Scientist: A tyrosine on one target loop sits among several binder side chains, hydrophobic and acidic alike. It belongs to a bacterial DUF6883 domain-containing protein, and the binder is an 88-residue minibinder.

The target sequence: MKLPNAEQLVVGREKIEDYLLNPTHRYGASKAHCFGQFGFRAEHWELLAQSLREHGQLHEVTKVKQSVFGPRYEVDGTLPAPDGRTPRVRTVWQHDRGQQLAPRLVTAYPLEEVEP

The starting design: MKKLKKLIKILEEYVFKGIITFKEAEEIVNAYLEAFGEEENENLLYDGKKAKILYYDKYIEGLVVRVTDENGNESIVDAMADELEEIQ

Modelled complex:
């Protein structure tokens, strides 16, 4: 199965700039280091945001969990990166109940270490 | 762990209703964990593996958890509170 309304997935600027590409964030620093090594940069946050939306559109849901906000989806698959590599990544999406919105990105992280 | 799960559920409902922000929920849950984290962390499992709750994070909208497998290898995962189980 695929994410509902996948053509309208939402990735917030704050999620990218303050977390996924923020090297000083307590939990996100290792993710920021990893995505940065693949060529994603915070000053061009929309590139990572668009890549994450495309990831959610292309790949199938691997797990559905229920949260207070509604269903939460995990999606696994390759993410084309600016440096030409295609690491496997998990994206996590929240579909808030009672709204006409598409799922919004919660987090993302690589699934496997990539050899140097 | 029942108290932490109830607290998180209440706070997330308030976030959903717009009464508080995720930042406020994060601050409250983490204050609770600082006061009672040792009790909440007793005998926890995540996906059948030994688990330790580190903190609640507003960006993942959930818990940051250290998981230790049977070989002693550690990893850090994003978890919802309902994914943690207590060993009786």
């Amino acid at each position: 199965m695929k994410l509902p309304n996948a053509e309208q997935l939402v990735v917030g600027r704050e999620k990218i700039e303050d977390y996924l590409l923020n090297p000083t964030h307590r939990y996100g620093a290792s993710k920021a280091h990893c995505f940065g090594q693949f060529g994603f940069r915070a000053e061009h946050w929309e590139l990572l945001a668009q890549s994450l939306r495309e990831h959610g559109q292309l790949h199938e849901v691997t797990k559905v969990k229920q949260s207070v906000f509604g269903p939460r989806y995990e999606v696994d698959g390759t993410l084309p990166a600016p440096d030409g590599r295609t690491p496997r990544v998990r994206t996590v999406w929240q579909h808030d109940r009672g709204q006409q919105l598409a799922p919004r990105l919660v987090t993302a992280y690589p699934l496997e270490e990539v050899e140097p | 762990m029942k108290k932490l799960k109830k607290l998180i559920k209440i706070l997330e409902e308030y976030v959903f209703k717009g009464i508080i922000t995720f930042k406020e929920a994060e601050e409250i849950v983490n204050a609770y964990l600082e006061a009672f984290g040792e009790e909440e962390n007793e005998n926890l499992l995540y996906d059948g593996k030994k688990a330790k709750i580190l903190y609640y994070d507003k960006y993942i909208e959930g818990l940051v958890v250290r998981v230790t497998d049977e070989n002693g290898n550690e990893s850090i995962v994003d978890a919802m509170a309902d994914e943690l189980e207590e060993i009786q």

Colleague: That is target Y27, which has the basic residues R26 and K31 nearby. Another target loop offers V68 and F69 to the binder's helices. All structures and rankings here are predictions, untested by experiment.

Scientist: Binder Y59, in a loop, touches target E14, D18, Y19 and H25, and its backbone hydrogen-bonds to K15. What does Y59D do?

Colleague: It ranks far higher and becomes the best design so far. Aspartate keeps the K15 and Y19 contacts and hydrogen-bonds to H25. Binder E83 gains a salt bridge to target K63, while binder E61 loses one to K15. The tyrosine may fit poorly, but the contacts don't establish why.

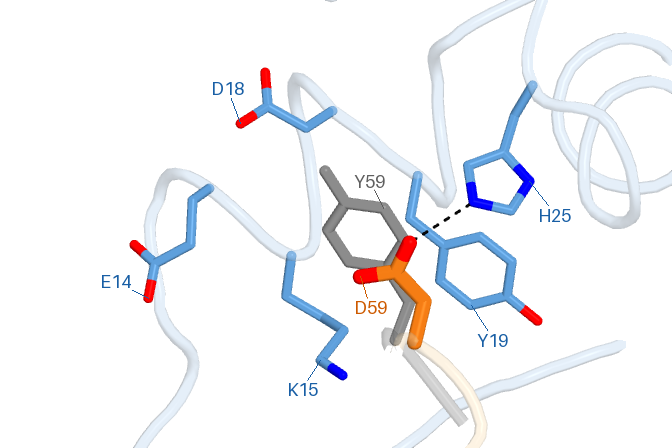
Y59D beside target E14, K15, D18, Y19 and H25, with the old side chain gray, the new one orange and target residues blue. Dashes in these pictures mark polar contacts in a single prediction; some don't hold up in repeat predictions, and the text doesn't count them.

Scientist: Binder E61, on strand 3, forms salt bridges with target R72 and R104 and touches V106. How about E61P?

Colleague: That variant ranks far lower. Proline touches target F69 and keeps a backbone hydrogen bond to R72, but both salt bridges go and the binder shifts. The arginines probably need an acidic partner.

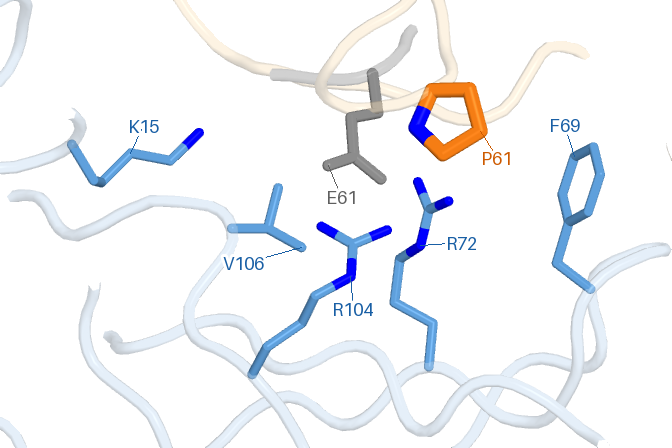
E61P with target K15, F69, R72, R104 and V106.

Scientist: On strand 4, binder D78 hydrogen-bonds to target Y27 and pairs with K31. What comes of D78E?

Colleague: It ranks higher and is carried forward. Glutamate retains both partners, adds a hydrogen bond to target T107 and rests against Y109. The extra methylene seems to let the same charge reach more of the site.

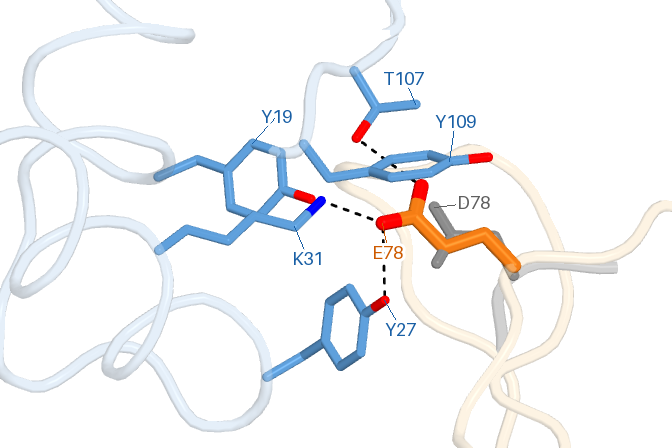
D78E with target Y19, Y27, K31, T107 and Y109.

Scientist: Binder D57, on strand 2, only grazes target H25 and Y27. And D57E?

Colleague: This ranks higher, giving a new best design so far. E57 lies against Y27 and forms a salt bridge with target R26, which also pairs with binder E26. Longer reach is the likely benefit.

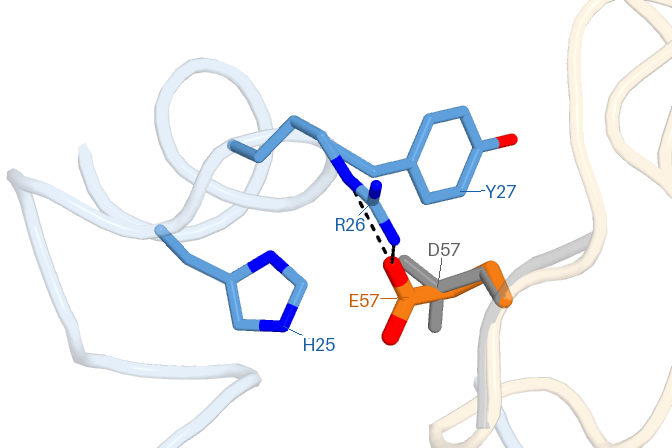
D57E near target H25, R26 and Y27.

Scientist: Binder loop residue I60 nestles against target Y19, Y27 and T107. What happens with I60Q?

Colleague: The design ranks much lower. The binder shifts, and glutamine merely brushes target R72 and R104. A polar amide is probably a poor substitute for hydrocarbon against the two rings.

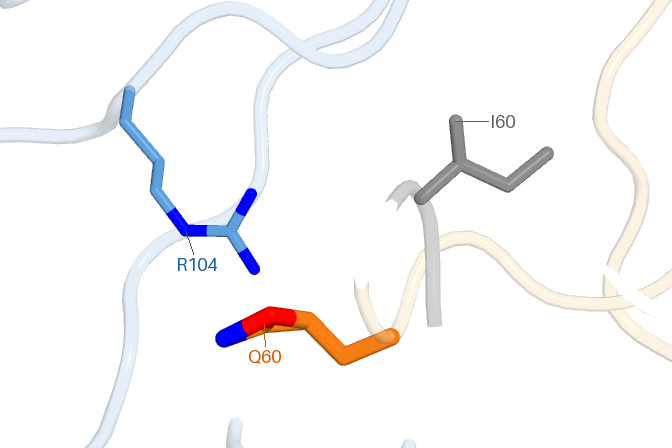
I60Q near target R104, with the old binder overlaid on the new pose.

Scientist: What about E26L, in binder helix 2, where the glutamate pairs with target R26?

Colleague: It ranks far lower. Leucine finds no lasting partner, and binder K9, F22 and E78 lose contacts with target V68, F69 and T107, respectively. Losing the charge may matter, though the disturbance extends well beyond one salt bridge.

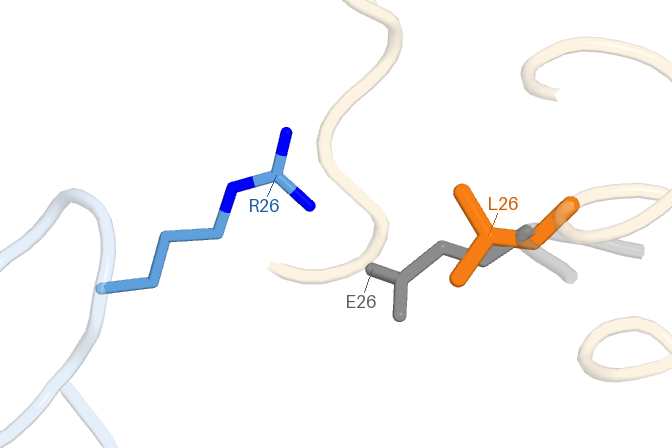
E26L with target R26.

Scientist: Back at binder I60, against target Y19, Y27 and T107, how does I60V fare?

Colleague: It ranks about the same, so isoleucine stays. Of those contacts valine keeps only Y27, suggesting that a smaller branched hydrophobic residue is enough.

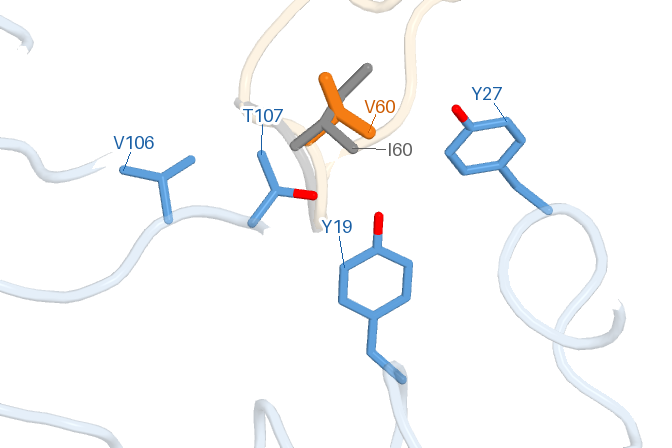
I60V with target Y19, Y27, V106 and T107.

Scientist: In helix 1, binder F16 lies against target F69 and R97. What does F16Y change?

Colleague: The ranking holds level, and the mutation isn't kept. Tyrosine preserves both contacts and hydrogen-bonds to the R97 backbone. That bond may only repay the cost of taking the hydroxyl out of water.

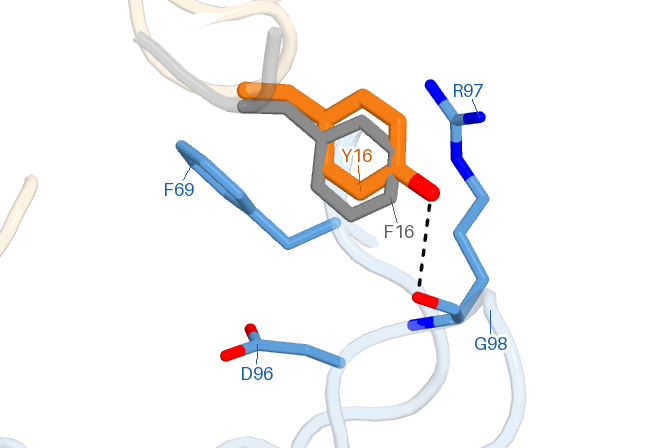
F16Y beside target F69, D96, R97 and G98.

Scientist: Binder E12, on the same helix, touches target V68 and F69. How about E12I?

Colleague: That ranks far lower. Isoleucine keeps only F69, binder V15 loses that ring, and binder E13 and F16 lose target R97. Branching close to the backbone may unsettle how the helix sits, even beside a hydrophobic patch.

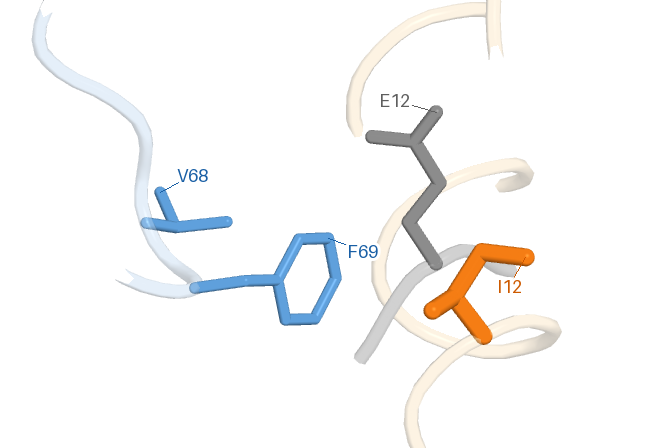
E12I with target V68 and F69.

Scientist: And I60N, at the binder position contacting target Y19, Y27 and T107?

Colleague: It ranks much lower, and the binder cannot be placed reliably, so there are no contacts to interpret. Together with glutamine and valine, it suggests that this position needs a nonpolar side chain.

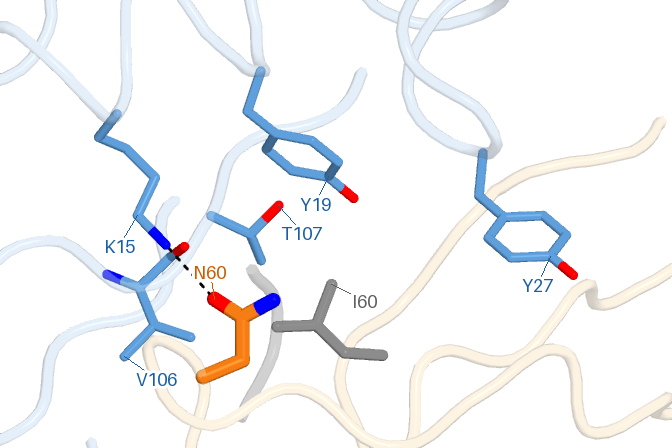
I60N with target K15, Y19, Y27, V106 and T107.

Scientist: Binder E57 pairs with target R26 and leans on Y27. What follows from E57R?

Colleague: The variant ranks far lower. Arginine still touches Y27, but R26 loses both its salt bridges, and binder I60 and E78 each lose an interaction with Y27. Repulsion from R26 is a plausible cause.

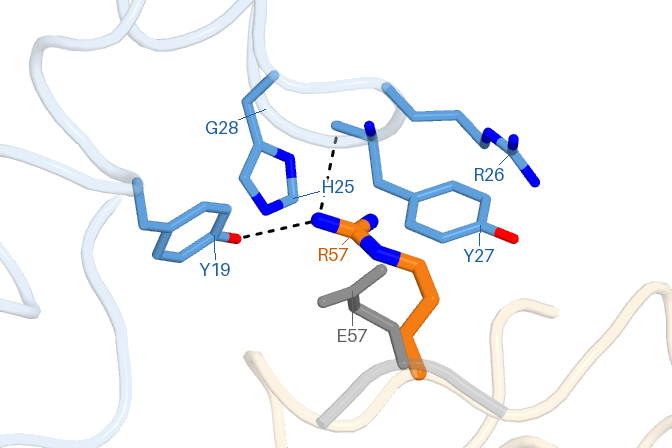
E57R with target Y19, H25, R26, Y27 and G28.

Scientist: What if that same glutamate undergoes E57F?

Colleague: It ranks lower, so E57 stays. Phenylalanine contacts target H25 and Y27 but cannot form a salt bridge. Being neutral, it presumably costs less than a positive residue beside R26.

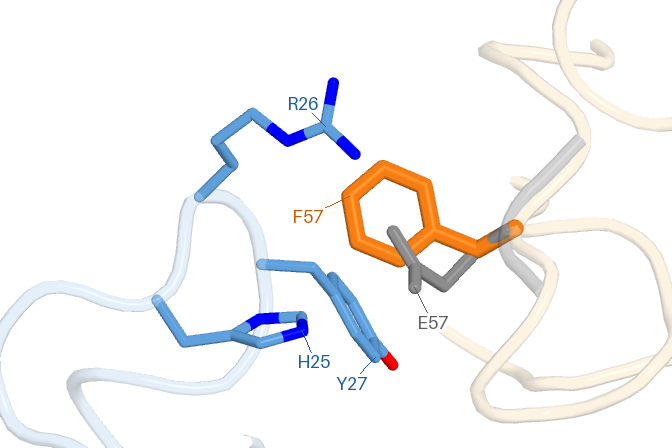
E57F beside target H25, R26 and Y27.

Scientist: Binder M80, in a loop, rests on target K65, S67 and R72. How does M80I compare?

Colleague: It is roughly a tie, and methionine remains. Isoleucine touches the same residues, so this surface seems to accept either hydrophobic shape.

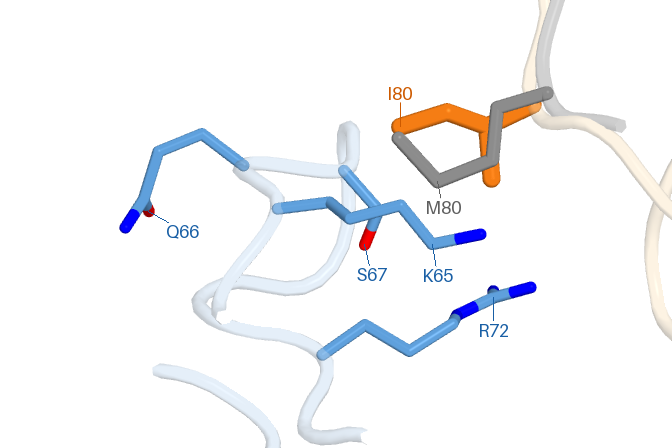
M80I with target K65, Q66, S67 and R72.

Scientist: Binder D59 touches target Y19 and hydrogen-bonds to H25 and, through its backbone, K15. What about D59F?

Colleague: It ranks about the same and isn't adopted. Phenylalanine makes the contacts the original tyrosine did, so neither charge nor smaller size readily explains the gain from Y59D. Tyrosine's hydroxyl might matter, but the binder has also changed elsewhere since then. Both salt bridges to target R26 vanish here, perhaps offset by binder E57 bonding to H25 and binder E61 pairing with K15.

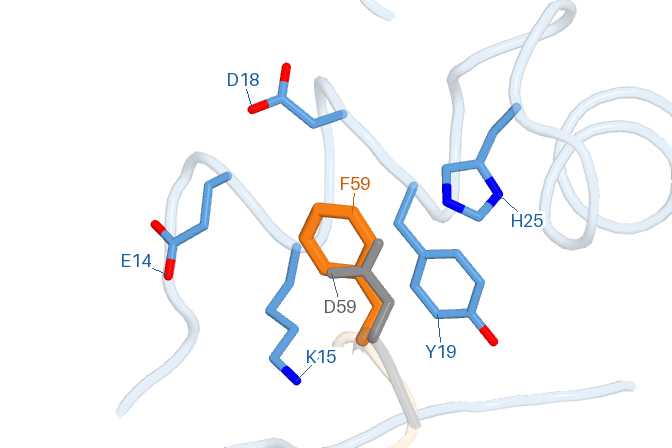
D59F with target E14, K15, D18, Y19 and H25.

Scientist: On strand 2, binder Y55 lies against target R26 and Y27. And Y55F?

Colleague: There is no real change in rank, and tyrosine stays. The ring keeps both contacts, so the hydroxyl appears dispensable.

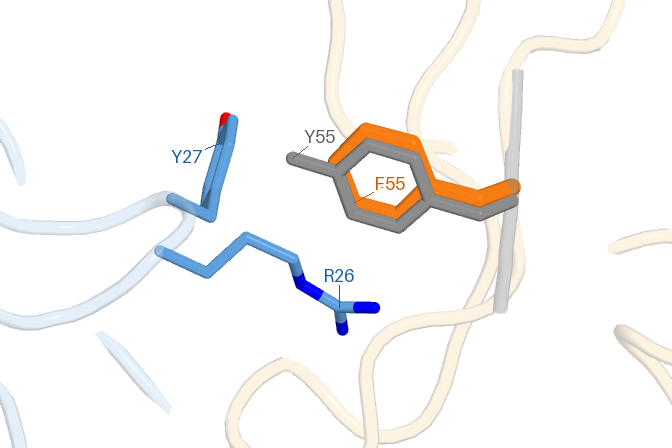
Y55F beside target R26 and Y27.

Scientist: What does E61W do to the binder position that pairs with target R72 and R104 and touches V106?

Colleague: It ranks far lower, with no dependable placement of the binder. Bulk may contribute, but tryptophan and proline both remove the negative charge, which is the likely common problem.

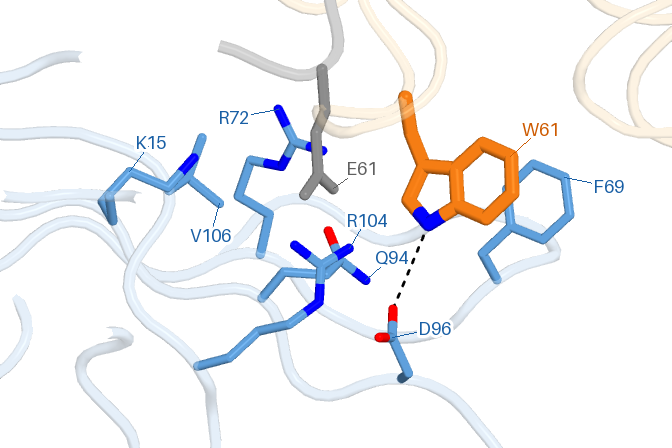
E61W with target K15, F69, R72, Q94, D96, R104 and V106.

Scientist: Returning to binder D59, beside target K15, Y19 and H25, how about D59E?

Colleague: The two rank about equally, so aspartate is retained. Glutamate adds a salt bridge to K15 and touches H25 without hydrogen-bonding to it. Every residue tried here keeps the backbone bond to K15, which may explain some of the tolerance.

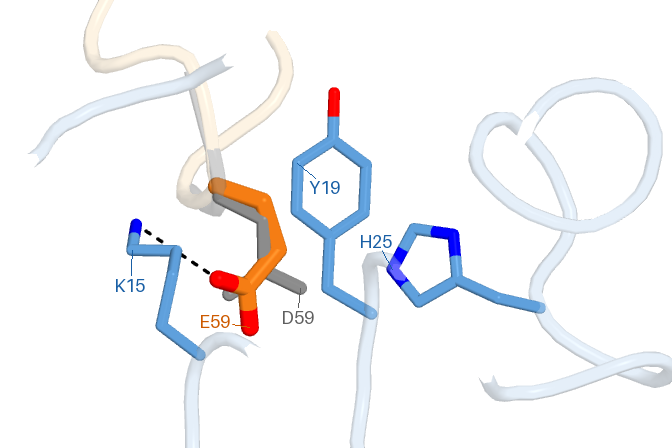
D59E with target K15, Y19 and H25.

Scientist: Binder F22, in helix 2, contacts target F69. What happens with F22M?

Colleague: Its rank is essentially unchanged, and F22 stays. Methionine hardly reaches F69, but binder helix 1 may already cover that ring well enough.

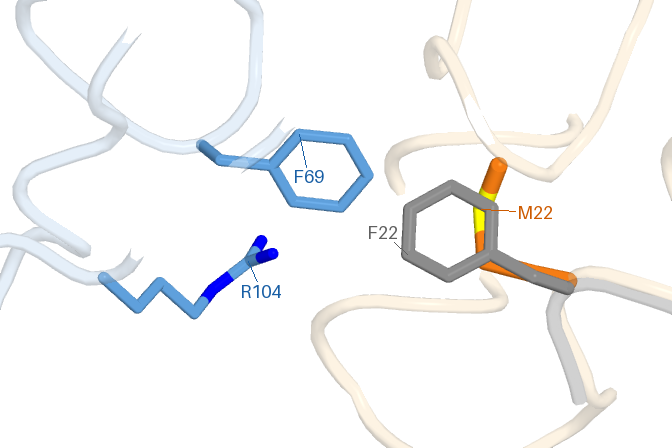
F22M near target F69 and R104.

Scientist: And Y55I, replacing the binder ring that meets target R26 and Y27?

Colleague: It ranks level with the best design so far and isn't kept. Isoleucine only skims those residues, suggesting that the ring's packing contributes little.

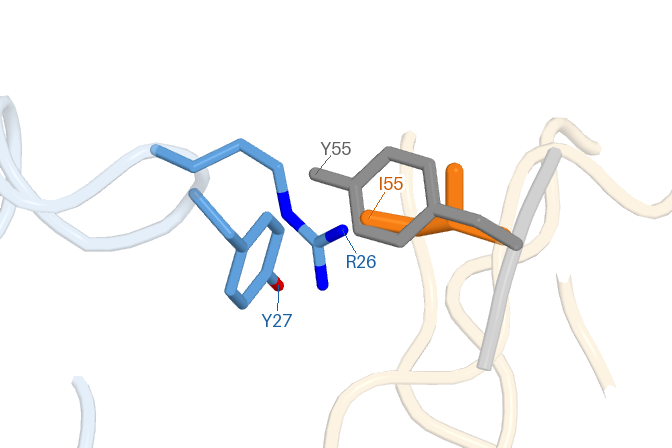
Y55I with target R26 and Y27.

Scientist: Which design is best overall?

Colleague: Y59D+D78E+D57E, which ranks far higher than the start and has a confidently predicted interface.

Its sequence: MKKLKKLIKILEEYVFKGIITFKEAEEIVNAYLEAFGEEENENLLYDGKKAKILYYEKDIEGLVVRVTDENGNESIVEAMADELEEIQ

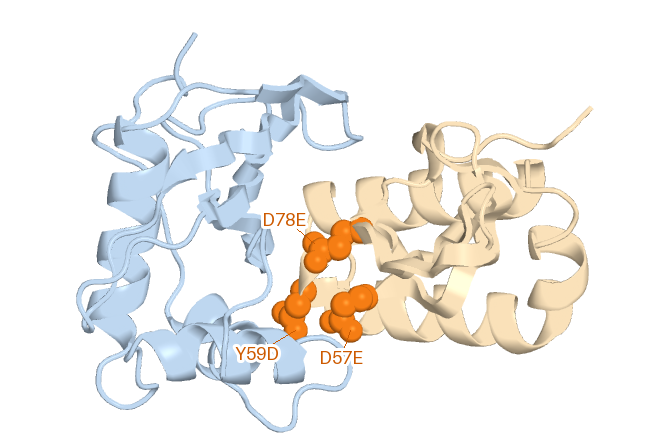
The whole final complex, with the target pale blue, the binder pale orange and side chains that differ from the start as orange spheres.

Scientist: So what does this target want from a binder?

Colleague: The predictions favor well-placed acids around a hydrophobic contact. Binder position 60 suits isoleucine or valine against target Y27. Binder E61 pairs with target R72 and R104, while glutamate outranks aspartate at binder 57, facing target R26, and at binder 78, facing target K31 and T107. Binder E12 and E26 are also worth keeping, though each has only one replacement to judge by.

At binder 59, aspartate, glutamate and phenylalanine rank alike, and positions 16, 22, 55 and 80 tolerate the mutations tried. The predictions disfavor polar amides at 60, isoleucine at 12, leucine at 26, the starting tyrosine at 59, and loss of the acid at 61 or 57, especially a positive charge facing target R26.